Mutating a minibinder against peptidoglycan-associated lipoprotein

The starting design is a 94-residue minibinder that lays a sheet and a helix against peptidoglycan-associated lipoprotein from Pseudomonadota. All structures and binding effects here are predictions, as none of these binders has been made or tested.

Target: MRTIKALAAMAMMLVIAACSSNQQEQAAGASTTVTPGSVADFRQNVGDRVFFDTDMSNIREDGRQTLTRQAEWLKKYTNYQITIAGHCDERGTREYNLALGERRANAAKQYLVAQGIPAQRIQTISYGKERPDPVGSDEAAWARNRRAVTELQ

Starting binder: GLRLVSVDERIDGRRLVLTFRYEDDDDDDDDLDTELFLELLFQRLDHLNAVADFRDGELKVWVPNADKLSEEEREEIREEAREQAQEALEEARQ

Backbone model:
Amino acid sequence: MRTIKALAAMAMMLVIAACSSNQQEQAAGASTTVTPGSVADFRQNVGDRVFFDTDMSNIREDGRQTLTRQAEWLKKYTNYQITIAGHCDERGTREYNLALGERRANAAKQYLVAQGIPAQRIQTISYGKERPDPVGSDEAAWARNRRAVTELQ
Amino acid sequence: GLRLVSVDERIDGRRLVLTFRYEDDDDDDDDLDTELFLELLFQRLDHLNAVADFRDGELKVWVPNADKLSEEEREEIREEAREQAQEALEEARQ
């Protein structure tokens, strides 16, 4: 008799909790649960990188769209210092790719500055071809390696 | 100021590599803003899609797609790069 009454009370409490949980519709819980203004928010909702054609350092149209979103986000969250890391695919000499990576990072920096980000918030670095992501010797891998990556400090 | 003392050219893969060596003639202590110099040079050579680096008095300029250039076209690029580098140096020293 006591165990049956306790189970009924627990079942009633569970129904109330389920109704309360259902009221939320899990809209907040259905988000990928990134905190606005976090690094994870930046990577997931803005995009942290732009890509380049072979031997080029100009910002493509898709890169301009990404960098515009980055600038809007960085104006809202002013507590970050920024490093833009330039990268290349494996082709070519180390020296060439260091120089090309620096141009890619600077092109992205100049775009953000033109969008209103103070230049003093942005540092550049080039890794040339030394940090592949992904590793590979085909066009799919190379295209992913020709990049400038905005890193939040 | 910086004085140009040599120019070397080679093909590295599909890129033309121009190397301009400068010496400080020890005339004035005009600090070269290397970052400004390279930025000005990039603007002047943008039509070539060139990449450049300047270290220890040596300017390297890489021009892509050189495998499609005649010897005359490479010479024209070399002379243009030399002239634009000189103008960028003079502007960056001010």
């Amino acid at each position: 008799m006591r165990t049956i009454k306790a189970l009924a009370a627990m079942a009633m409490m569970l129904v109330i909790a389920a109704c309360s949980s259902n009221q939320q519709e899990q809209a907040a819980g259905a988000s990928t649960t990134v905190t606005p203004g976090s690094v994870a928010d930046f990577r997931q909702n803005v995009g942290d990188r732009v890509f380049f054609d072979t031997d080029m350092s100009n910002i493509r149209e898709d890169g301009r769209q990404t960098l515009t979103r980055q600038a809007e986000w960085l104006k809202k969250y002013t507590n970050y210092q920024i490093t833009i890391a330039g990268h290349c695919d494996e082709r070519g000499t180390r020296e060439y790719n260091l120089a090309l990576g620096e141009r890619r990072a600077n092109a992205a920096k100049q775009y953000l500055v033109a969008q209103g980000i103070p230049a003093q918030r942005i540092q550049t670095i080039s890794y040339g071809k030394e940090r592949p992501d992904p590793v590979g010797s085909d066009e799919a891998a190379w295209a992913r390696n020709r990049r400038a990556v905005t890193e939040l400090q | 100021g910086l004085r140009l003392v040599s120019v070397d050219e080679r093909i590295d893969g599909r890129r033309l590599v121009l190397t301009f060596r400068y010496e400080d003639d020890d005339d004035d202590d005009d600090d070269l803003d290397t970052e400004l110099f390279l930025e000005l040079l990039f603007q002047r050579l943008d039509h070539l899609n060139a990449v450049a680096d300047f270290r220890d008095g040596e300017l390297k300029v890489w021009v892509p797609n050189a495998d499609k250039l005649s010897e005359e076209e490479r010479e024209e690029i070399r002379e243009e790069a030399r002239e634009q580098a000189q103008e960028a140096l003079e502007e960056a020293r001010q």

The binder's strands bring Val51, Lys60 and Trp62 to a helical stretch of the target spanning Glu95 to Arg103, and its first helix adds Phe42. Binder Arg15, Asn49 and Pro64 reach the target loop holding Asp55 and Met56. Below, mutated residues are always the binder's and their partners the target's. Each variant is compared with the baseline, the best design so far.

The first variant has aspartate in place of Glu39, isoleucine in place of Val51 and glycine in place of Ala52. Glu39 hydrogen-bonds to Gln110, Val51 nestles among Tyr96, Ala99, Leu100 and Arg103, and Ala52 grazes Ala99. This is expected to reduce affinity sharply. No reliable binding arrangement emerges, so new contacts cannot be read. Isoleucine may crowd a snug site, or glycine may loosen the strand.

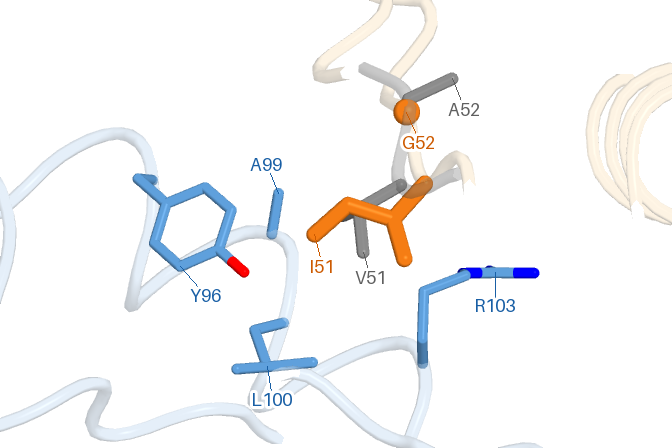
Isoleucine 51 and glycine 52 near target Tyr96, Ala99, Leu100 and Arg103, with old side chains gray, new ones orange and target residues blue. In every panel, a dashed line is a polar contact in that particular model; only those that persist from model to model count as bonds in the text.

Next come asparagine in place of Asp12, tyrosine in place of Phe42 and tyrosine in place of Lys60. Asp12 brushes Thr93, Phe42 rests on Arg103, and Lys60 forms a salt bridge with Glu95. A large drop in affinity is expected, with the binder's placement uncertain. Losing the charge pair is one plausible cause.

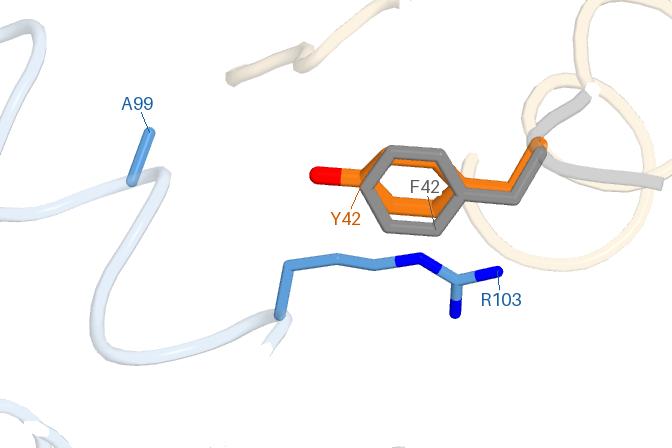
Tyrosine 42 with target Ala99 and Arg103.

Another variant puts arginine in place of Phe42, glycine in place of His47, threonine in place of Asn49 and tyrosine in place of Trp62. Phe42 meets Arg103, His47 has no lasting partner, Asn49 touches Met56, and Trp62 covers Glu95, Tyr96 and Ala99. Affinity is expected to fall steeply, and no dependable complex forms. Arginine could repel Arg103, while glycine could weaken the helix.

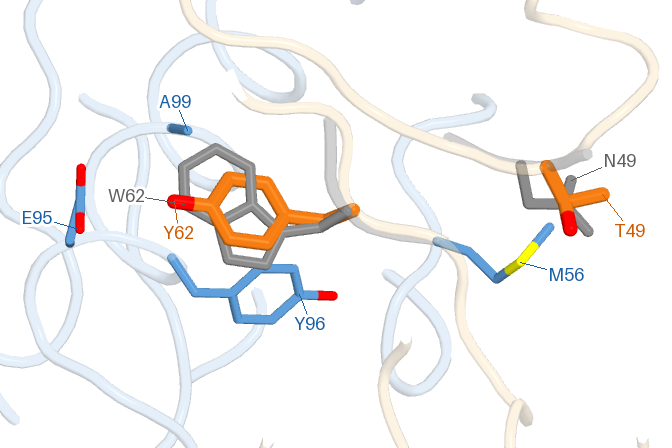
Tyrosine 62 and threonine 49, overlaid on the baseline pose, with target Met56, Glu95, Tyr96 and Ala99.

Now take arginine in place of Glu39, isoleucine in place of Phe42, aspartate in place of Val51 and phenylalanine in place of Trp62. The originals contact Gln110 and the stretch from Glu95 to Arg103. The set is expected to reduce affinity greatly, leaving no convincing fit. Burying aspartate against Ala99 and Leu100 would probably be costly.

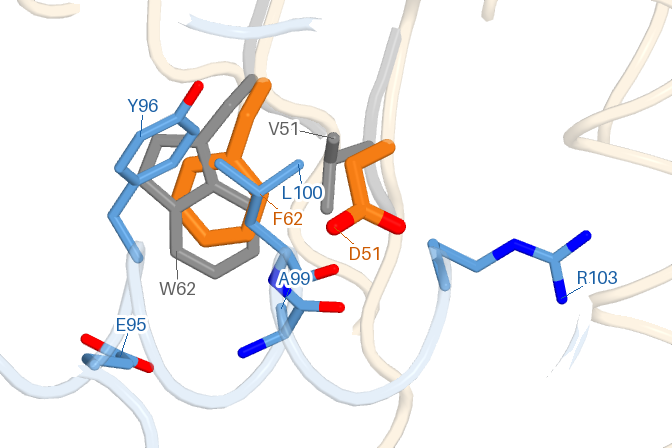
Aspartate 51 and phenylalanine 62, overlaid on the baseline pose, with target Glu95, Tyr96, Ala99, Leu100 and Arg103.

The following variant uses glutamine in place of Arg15, tyrosine in place of Glu39 and asparagine in place of Pro64. Arg15 pairs with Asp55 and leans on Tyr96, Glu39 bonds to Gln110, and Pro64 sits against Asp55. Much lower affinity is expected. The binder finds no settled position, perhaps because both contacts with Asp55 change along with the one to Gln110.

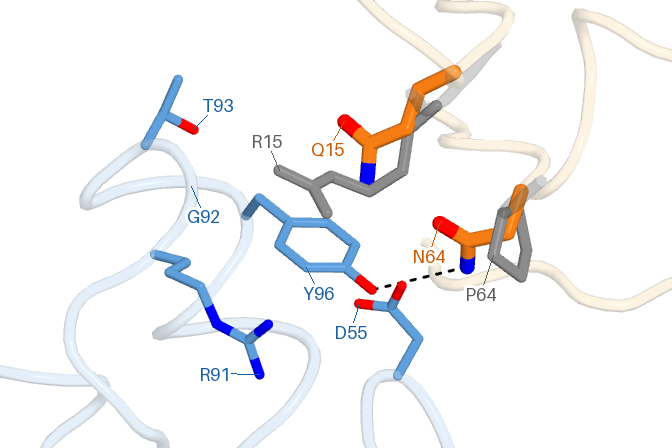
Glutamine 15 and asparagine 64 near target Asp55, Arg91 and Tyr96.

Arginine in place of Phe42 then joins tyrosine in place of both Val51 and Trp62, three residues that together cover Glu95, Tyr96, Ala99, Leu100 and Arg103. This is expected to reduce affinity severely. The docking is unresolved, though a tyrosine ring may simply be too large for valine's space.

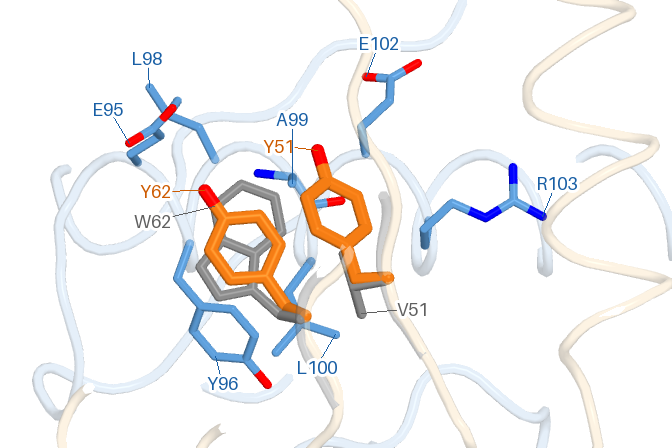
Tyrosines 51 and 62, overlaid on the baseline pose, along the target helix from Glu95 to Arg103.

Consider leucine in place of Glu39, valine in place of Phe42 and leucine in place of Lys60, whose partners are Gln110, Arg103 and Glu95 respectively. The expected loss of affinity is large, and no trustworthy pose remains. Aliphatic side chains cannot supply the hydrogen bond or salt bridge, which may be why.

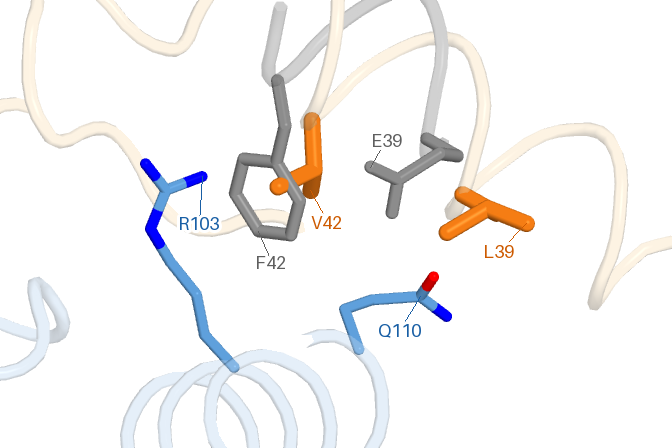
Valine 42 and leucine 39 with target Arg103 and Gln110.

A further variant carries glutamate in place of Arg10, tryptophan in place of Phe42 and alanine in place of Asp53. Of these, only Phe42 has a steady partner, Arg103. The combination is expected to enhance affinity and becomes the baseline. Trp42 spreads across Glu102, Arg103 and Asn106, Ala53 skims Ala99, and Glu10 makes no regular contact. Binder Glu39 also gains a hydrogen bond to Asn106. The broader ring plausibly covers more of the helix, although no variant tests it alone.

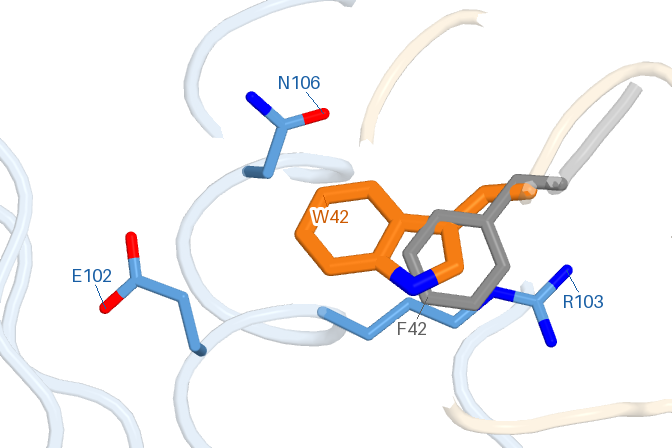
Tryptophan 42 with target Glu102, Arg103 and Asn106.

On that baseline go glutamate in place of Asp46, aspartate in place of Asn49 and glutamate in place of Lys60. Asp46 and Lys60 form salt bridges with Arg103 and Glu95, and Asn49 lies against Met56. Affinity is expected to drop substantially, with no clear bound arrangement. Glutamate at 60 would face a like charge, a likely contributor.

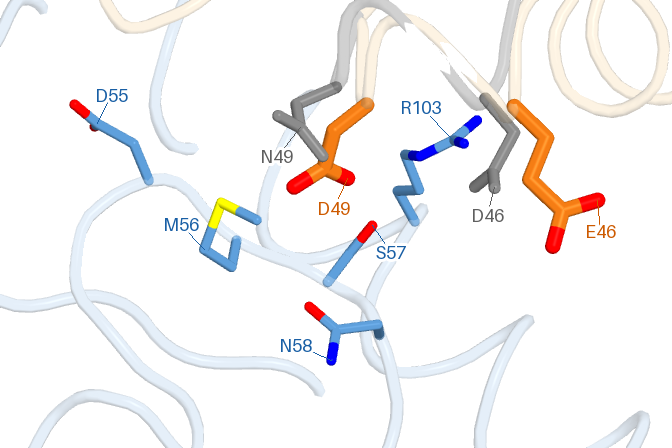
Aspartate 49 and glutamate 46 near target Asp55, Met56 and Arg103.

Next are asparagine in place of Asp12, aspartate in place of Trp42, valine in place of Trp62 and histidine in place of Pro64. Asp12 lightly touches Thr93, the tryptophans cover the target helix from Glu95 to Asn106, and Pro64 meets Asp55. These mutations are expected to reduce affinity heavily. The complex is poorly defined, probably because two broad packing surfaces go at once.

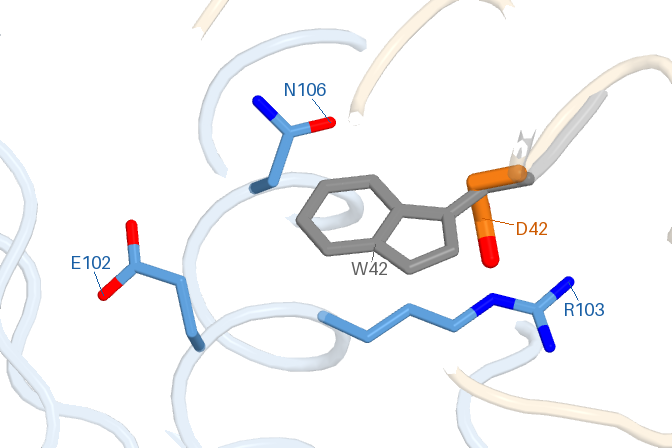
Aspartate 42, overlaid on the baseline pose, with target Glu102, Arg103 and Asn106.

Another variant places tyrosine in place of Arg15, arginine in place of Glu39 and leucine in place of Asp46. Here Arg15 engages Asp55 and Tyr96, Glu39 bonds to Asn106 and Gln110, and Asp46 pairs with Arg103. A major reduction in affinity is expected, without a credible pose. Removing two acids and adding an arginine may suit the area around Arg103 poorly.

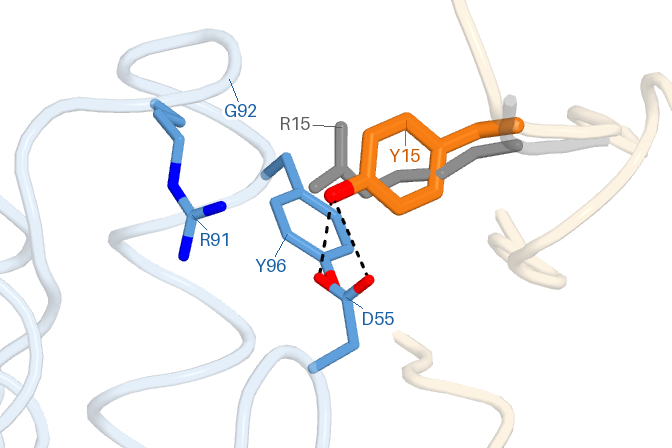
Tyrosine 15 with target Asp55, Arg91, Gly92 and Tyr96.

Then come glutamine in place of Trp42, aspartate in place of Val51, valine in place of Ala53 and threonine in place of Trp62. Ala53 just reaches Ala99, while the others pack along the target helix. Expected affinity falls a long way, and the binder cannot be placed reliably. Trading three hydrophobic side chains for polar ones likely strips the interface's core.

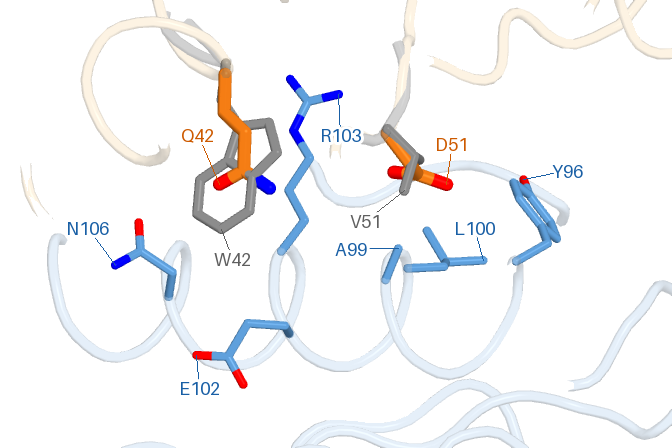
Aspartate 51 and glutamine 42, overlaid on the baseline pose, along the target helix from Tyr96 to Asn106.

Now take valine in place of Thr34, phenylalanine in place of Gln43, tryptophan in place of Phe54 and glycine in place of Asn65. None of the originals consistently touches the target. The variant is expected to enhance affinity, and all four mutations carry forward. The new residues also lack steady partners, so contacts do not explain the gain. An effect on the binder's own fold is possible.

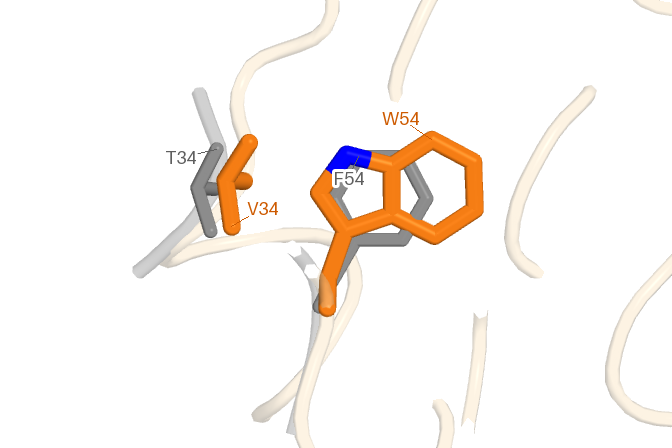
Valine 34 and tryptophan 54, with no target residue near enough to draw.

The next has tyrosine in place of Asn49, phenylalanine in place of Ala52 and tryptophan in place of Ala53. Asn49 contacts Met56, and both alanines graze Ala99. This is expected to reduce affinity drastically, with no well-defined docking. Three large rings may not fit where the binder approaches the target closely.

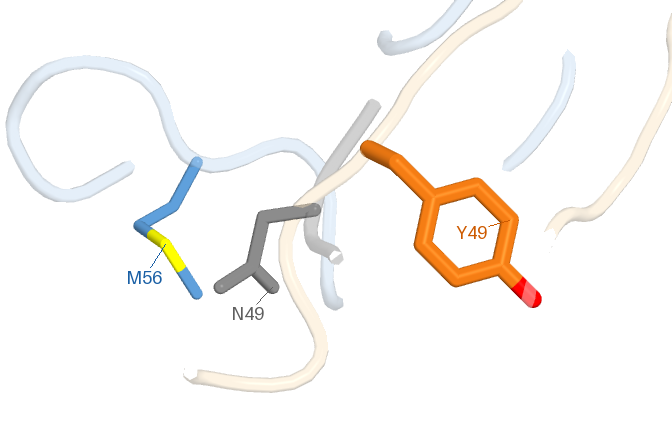
Tyrosine 49, overlaid on the baseline pose, with target Met56.

Another combines leucine in place of Arg15, leucine in place of Phe37 and valine in place of Glu58. Arg15 pairs with Asp55 and rests on Tyr96, Phe37 has no regular partner, and Glu58 sits near the like-charged Glu95. Enhanced affinity is expected, making this the baseline. Leu15 keeps the Tyr96 contact, while Leu37 and Val58 make no steady ones. Binder Arg14 takes over the Asp55 salt bridge, despite lying near target Arg91. Binder Ile11 now meets Gly92, and Trp62 loses Ala99. Relieving repulsion at Glu95 while retaining a partner for Asp55 may account for the gain.

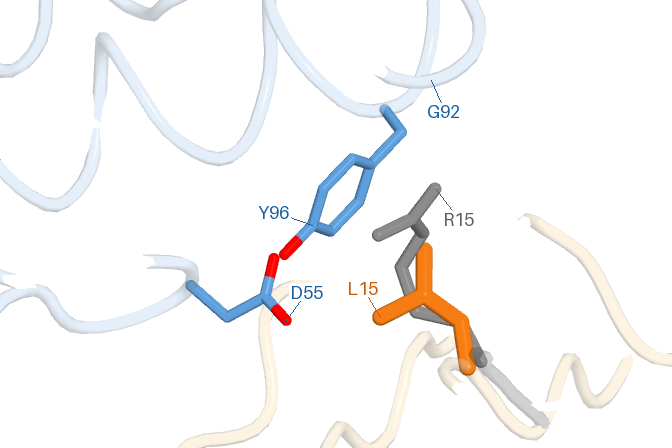
Leucine 15 with target Asp55, Gly92 and Tyr96.

That variant is the best overall, with a confidently modelled interface and much higher expected affinity than the start.

Final binder: GLRLVSVDEEIDGRLLVLTFRYEDDDDDDDDLDVELLLELLWFRLDHLNAVAAWRDGVLKVWVPGADKLSEEEREEIREEAREQAQEALEEARQ

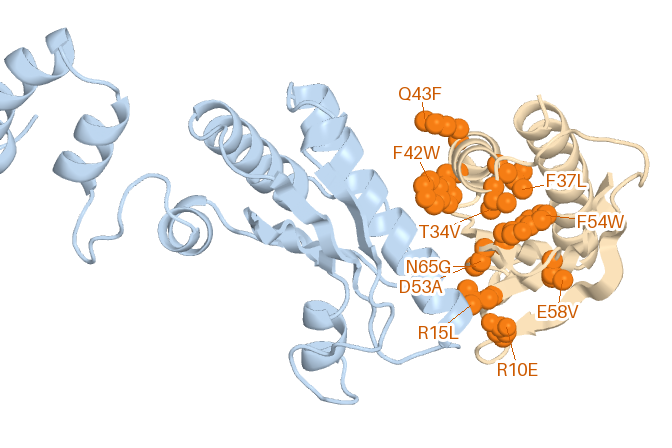
The final complex, with the target pale blue, the binder pale orange and side chains that differ from the start as orange spheres.

Since every variant changes several residues, individual preferences are inferences. The predictions favor a compact hydrophobic valine at binder position 51 against target Tyr96, Ala99, Leu100 and Arg103. They favor tryptophans on either side, at 42 over Glu102, Arg103 and Asn106, and at 62 over Glu95 and Tyr96. Around this core, they favor complementary charges: binder Lys60 for Glu95, Asp46 for Arg103, and an arginine for Asp55, supplied from 14 when leucine at 15 covers Tyr96. Binder Ile11, Asn49 and Pro64 complete the contacts with the target's loops. The predictions argue against acids facing Glu95, charge or extra bulk at 51, large rings at 49, 52 and 53 together, and smaller side chains at 42 and 62.